The target was an HNH nuclease domain-containing protein from a Gammaproteobacteria bacterium, possibly a single domain of it.

Target sequence: MMTPRQQRLHAMTQQTHDSNCWIWQGQVSNSGYGRVMETQPDRSTKMVSAQTASYHAFVGAVPDGHLVRQRCGQRLCINPDHLELLAV

Starting nanobody, numbered sequentially along the chain: EVQLVESGGGLVQAGGSLRLSCAASGRSISDFTMGWFRQAPGKERTFVARILAIVPLTYYADSVKGRFTISRDNAKNTVYLQMNSLKPEDTAIYYCAAIERGSPSSIPDYWGQGTQVTVSS

Co-folded model of the target and the binder:
């Protein structure tokens, strides 16, 4: 059973049958990635990539010095199974 | 390489239940989206169910929603398909399948040999 945040993120996508991607339907950055506001622990809000929000909601914290990247190559995909951490 | 072996098929009366198992070896099923497909006589192999690798989100063909349940047990390296309220139309060879996590295609990378399910009226 999904949390309300997980439900909201999933509902903002259109799922593809061919690739199992969750294609983000919300705001898109100039570089072609999804964007969404995320509430931080101190109650502030921060604009983050949609894939980062998805990773955080479904998988766990994103460690300092890491980014979230799509393994599938689809910039708008936020399916947690298609996400990986990349050390930077 | 991962090898997939299905079991649990058989003959069952309509309205009955069966539980299929898919034992994996060679690699952990935690690296895959796991799925079940079926092939009725004279027809193409069709999607039945799948379960994601990282989170236990599941997807079903419309024809089986509410009757079939896919699950996984990573400790046993095994995937299950619980089939309830079986109908003659469910008669098919059932295949376990594995899709590499993050694959750009829904075409499975690995297949089992299949197990026969026959539902009598």

All structures and changes in binding reported here were predicted, not measured.

The first mutant combined L52R in CDR2 with G102N in CDR3, and the predicted consequence was weaker binding. Binder L52 had rested against target D81, while G102 had only grazed target R71, C72, D81 and H82. Arginine might have paired with the aspartate, but the mutant could not be placed reliably on the target, so its contacts were unknown. The parent sequence was retained.

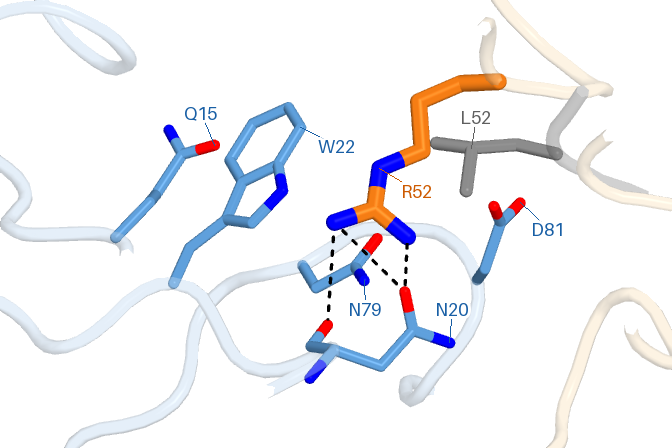
L52R near target N20, W22, N79 and D81, with the old side chain in gray, the new one in orange and target residues in blue. Only one of the repeated predictions is pictured each time, with dashes for its possible hydrogen bonds; the text goes by what most predictions agree on, which may be fewer bonds.

The CDR3 substitutions S103P and S106G were predicted to weaken the interaction. Binder S103 had made little contact, but S106 had hydrogen-bonded to the backbone of target H17 and D18. Proline restricts a loop and glycine loosens it, and either could have reshaped CDR3, although no dependable pose was obtained to show this.

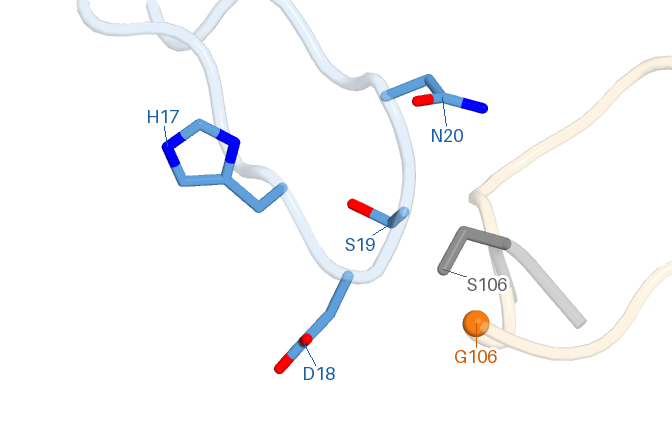
S106G laid onto the parent's pose, beside target H17, D18, S19 and N20.

When A53R and I54H were introduced into CDR2, modelled binding declined. Both original residues had hydrogen-bonded to target D81 through their backbones, and I54 had also packed against target V59 and D81. The larger, polar side chains may have disturbed this close approach, but the binding mode was uncertain.

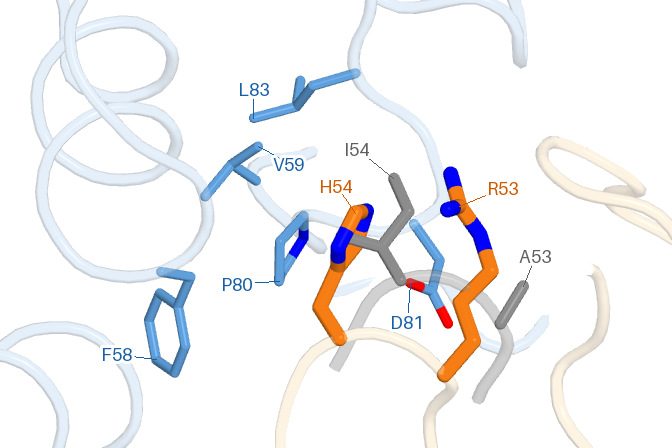
I54H and A53R with target F58, V59, P80, D81 and L83.

Against the parent sequence, the mutant carrying T33S and P104S ranked lower for predicted binding. Binder T33, in CDR1, had hydrogen-bonded to target D81, and P104, in CDR3, had brushed target D18, S19 and C72. Serine preserved the hydroxyl at 33, so the cost may have lain in the lost methyl group or in a more flexible CDR3. No reliable complex emerged to distinguish them.

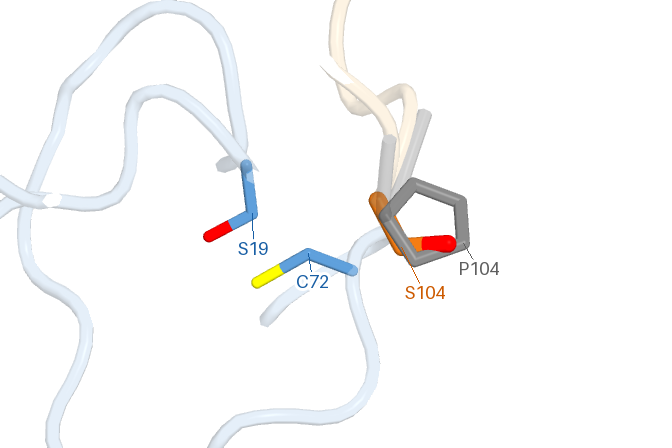
P104S beside target S19 and C72.

In silico, L52S with A53G lowered affinity, and the mutant's position on the target was unresolved. Both substitutions shrank binder side chains next to target D81, plausibly leaving a gap and loosening the backbone that bonded to it.

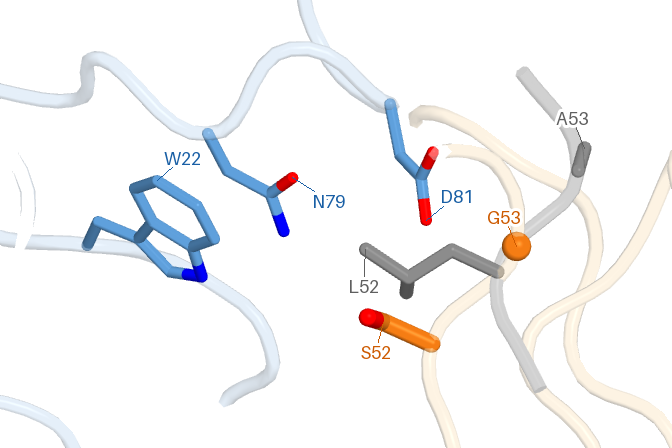
L52S and A53G near target W22, N79 and D81.

The predicted consequence of L52Q with S106G was stronger binding. Where leucine had only packed against target D81, glutamine kept that packing and hydrogen-bonded to target N20, N79 and D81. Its amide, which both donates and accepts hydrogen bonds, appeared well suited to this polar cluster. Binder V55 also gained a backbone bond to D81. Since G106 gave up the serine's bonds to target H17 and D18, glutamine was the likelier source of the gain. Both substitutions entered the parent sequence.

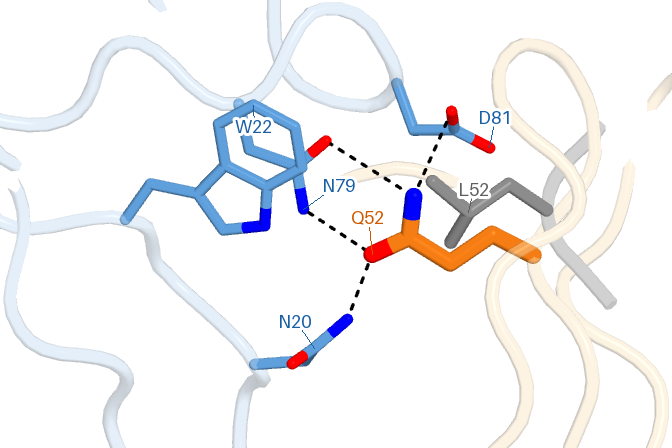
L52Q among target N20, W22, N79 and D81.

Y59Q in CDR2, paired with S105W in CDR3, was predicted to weaken the interaction greatly. In the new parent, binder Y59 lay against target Q15 and N20 and hydrogen-bonded to N20, whereas S105 scarcely reached target D18 and S19. Loss of the aromatic ring or crowding by tryptophan could have been responsible; no trustworthy pose was found, and the pair was discarded.

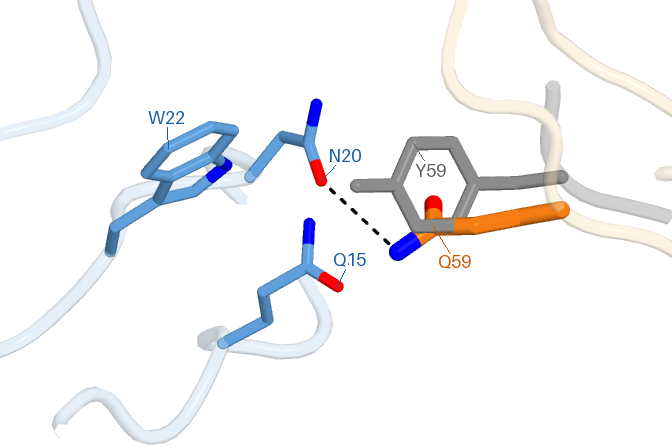
Y59Q with target Q15, N20 and W22.

With G102F and S105I introduced into CDR3, modelled binding improved. Phenylalanine packed against target R71 and H82, which glycine had only skimmed, and an aromatic ring is a good partner for such flat side chains. I105 remained peripheral. Elsewhere, binder T33 bonded to target N20, framework F47 packed against target H17, R50 reached the backbone of target T16, and R101 no longer lay near the like charge of target R71. The gain may therefore have reflected a wider resettling of the interface. Both substitutions were carried forward.

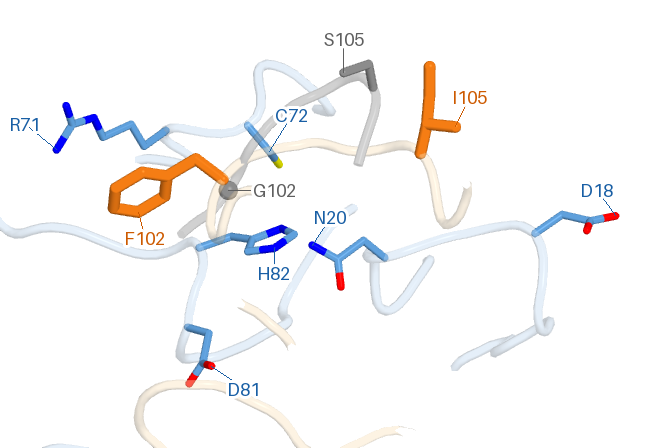
G102F and S105I with target D18, N20, R71, C72, D81 and H82.

Compared with this parent sequence, the F102K and G106L mutant ranked far lower for predicted binding. Lysine replaced the binder's ring with a positive charge beside target R71. Leucine added bulk where G106 had by then formed a backbone-to-backbone bond with target D18. Repulsion and crowding were both plausible, though the complex was too uncertain to confirm either.

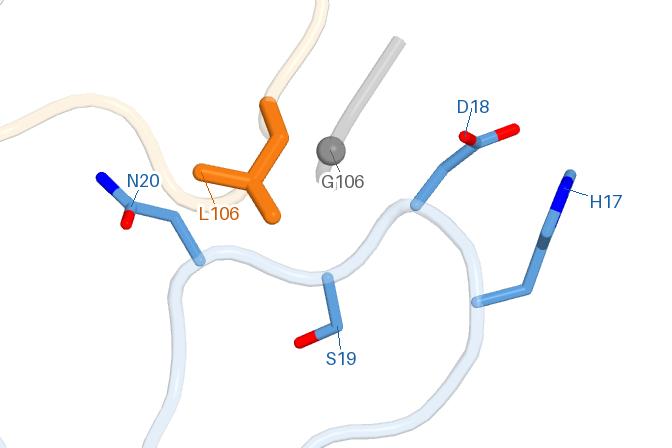
G106L beside target H17, D18, S19 and N20.

In silico, Y59W with F102N sharply lowered affinity and gave no credible pose. Binder Y59 had been packing against target Q15 and hydrogen-bonding to target H10 and W22; tryptophan is larger and lacks its hydroxyl. Asparagine, meanwhile, offered target R71 and H82 much less surface than phenylalanine. The parent sequence stood.

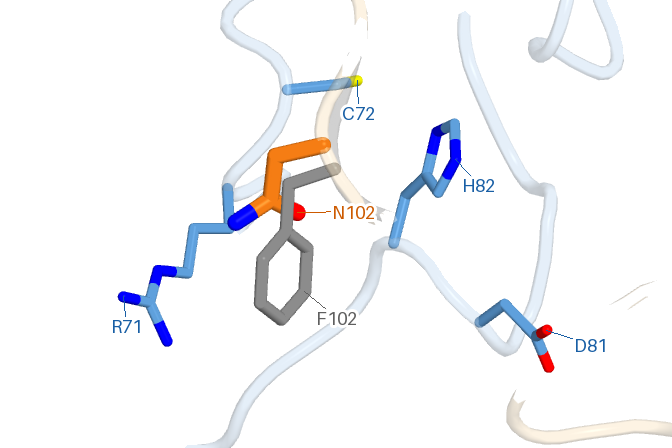
F102N laid onto the parent's pose, near target R71, C72, D81 and H82.

The predicted consequence of Y59I with E100D was much weaker binding. Isoleucine still touched target Q15 but could not reproduce the bonds to H10 and W22. In CDR3, binder E100 had bonded to target N20 through its backbone, whereas D100 made no stable contact. Binder R101 and S103 also lost their backbone bonds to N20, and P104 left target Q74. A new contact between binder L57 and target H10 evidently did not offset what looked like a displaced CDR3.

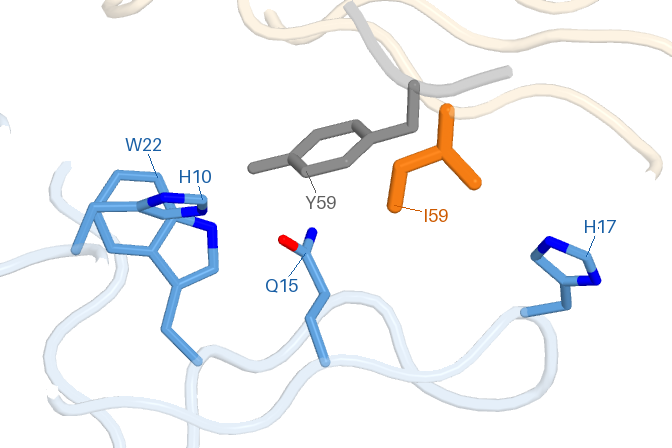
Y59I with target H10, Q15, H17 and W22.

T33E with V55T was predicted to weaken the interaction severely, and no binding mode could be assigned. Binder T33 had bonded to target N20, and glutamate brought a longer, negative side chain into the neighbourhood of target D81, which may have repelled it. Threonine kept the shape of binder V55 but put a hydroxyl where valine had packed against target F58 and P80.

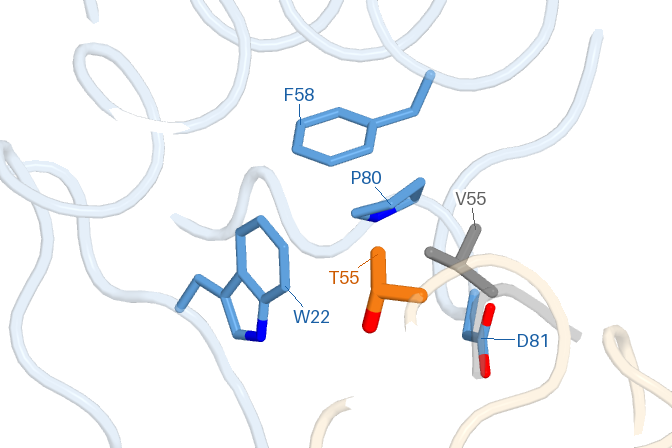
V55T near target W22, F58, P80 and D81.

When V55Q and I105T were introduced, modelled binding strengthened. Glutamine retained valine's packing against target F58 and P80 and its backbone bond to D81, and added a hydrogen bond to the backbone of F58. Its length presumably let it combine packing with a polar contact. T105, like isoleucine, hardly engaged target D18, S19 and N20. Binder Y59 exchanged its bond to target W22 for one to the Q15 backbone and settled against T16 and H17. This mutant became the parent sequence.

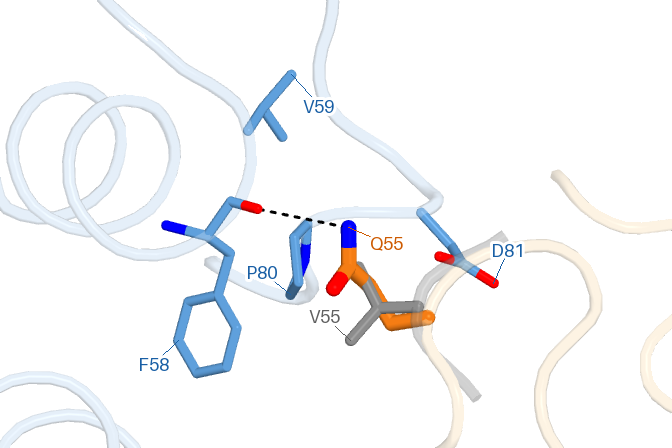
V55Q with target F58, V59, P80 and D81.

Set against the updated parent, the T33N and Y59D mutant ranked far lower for predicted binding. Asparagine changed the binder's hydrogen-bonding partner for target N20, and aspartate removed the ring that had covered target Q15, T16 and H17. No pose was well supported, but the result agreed with every earlier mutant lacking Y59, each of which also carried a second substitution.

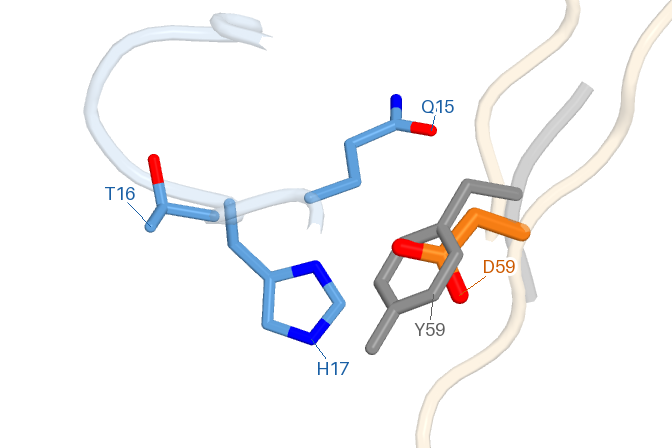
Y59D beside target Q15, T16 and H17.

In silico, the reversion Q55V with P104A lowered affinity. Alanine preserved the proline's backbone bonds to target S19 and N20 and its packing against Q74, whereas valine lost the bond to the target F58 backbone. Binder Y59 swung from the Q15 backbone and T16 back to target H10 and W22, and R50 lost its bond to the H17 backbone. The contacts thus pointed more to position 55 than to 104, and neither substitution was kept.

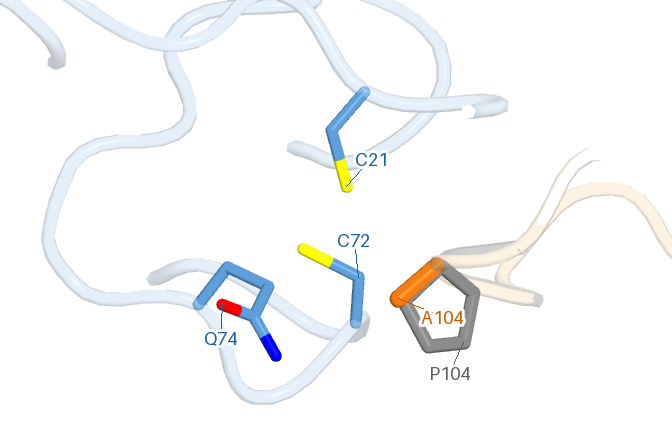
P104A near target C21, C72 and Q74.

The predicted consequence of reverting both Q52L and Q55V was much weaker binding. Binder Q52 had hydrogen-bonded to target W22, N79 and D81, but leucine merely packed against W22. Valine again lost the bond to target F58, and binder Y59 withdrew from target T16 and H17. The fall exceeded that of the preceding mutant, which shared Q55V, suggesting a substantial role for Q52.

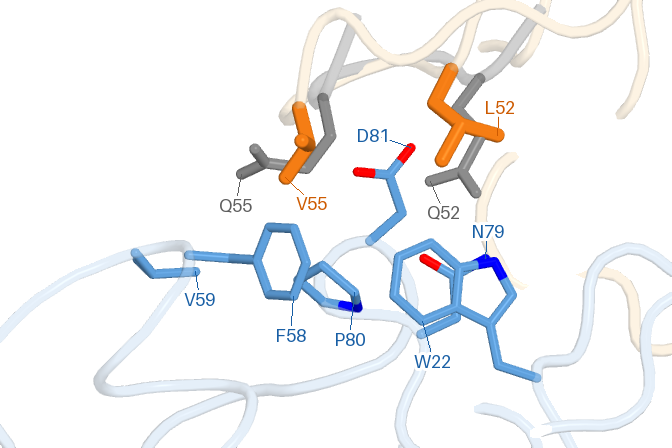
Q55V and Q52L with target W22, F58, V59, N79, P80 and D81.

R50T with P104H was predicted to weaken the interaction markedly. Binder R50, in CDR2, had bonded to the backbone of target T16, H17 and S19, and the much shorter threonine made no lasting contact. Histidine kept the backbone bond to target N20, but lost the one to S19 and packed against C21 instead of Q74. Binder Y59 also lost its hold on the Q15 backbone, T16 and H17. The parent sequence was retained.

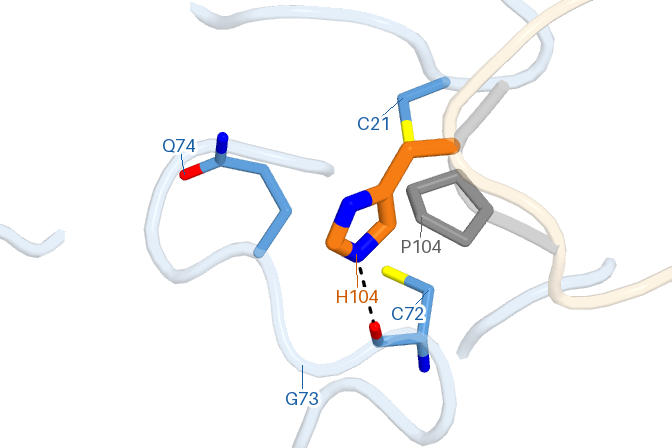
P104H with target C21, C72, G73 and Q74.

The best design overall was the parent established by V55Q and I105T. It differed from the start by L52Q, V55Q, G102F, S105T and S106G, ranked far higher for predicted binding, and had a confidently modelled interface.

Final sequence: EVQLVESGGGLVQAGGSLRLSCAASGRSISDFTMGWFRQAPGKERTFVARIQAIQPLTYYADSVKGRFTISRDNAKNTVYLQMNSLKPEDTAIYYCAAIERFSPTGIPDYWGQGTQVTVSS

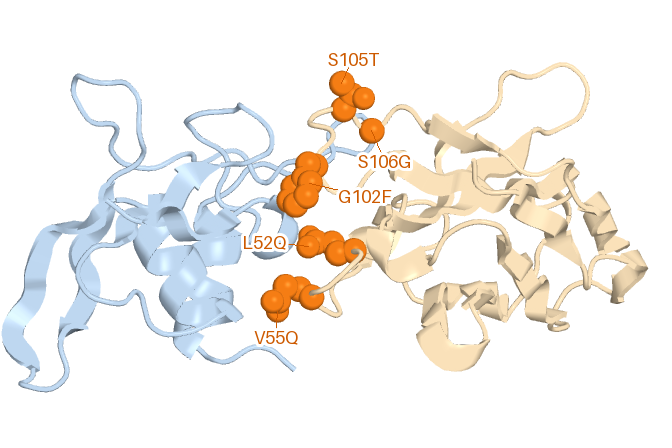
The final complex, with the target in pale blue, the binder in pale orange and side chains that differ from the start as orange spheres.

The predictions favored a binder that surrounded target D81 and N20 with hydrogen bonds, many from the backbone: binder residues 53 to 55 to D81, and 100, 101, 103 and 104 to N20. Among binder side chains, they favored glutamine at 52 for target W22, N79 and D81, glutamine at 55 for F58 and P80, and phenylalanine at 102 for R71 and H82. They also favored keeping threonine at 33 for N20, a long arginine at 50 for the T16 to S19 backbone, and tyrosine at 59 against Q15 to H17. Position 105 made little contact and accommodated serine, isoleucine or threonine.

Because substitutions were always paired, these preferences remained inferences. On that basis, the predictions argued against replacing Y59, shortening R50 or E100, introducing charge at 33, 52 or 102, and adding bulk at 53, 104 or 106, where the binder's backbone lay close to the target.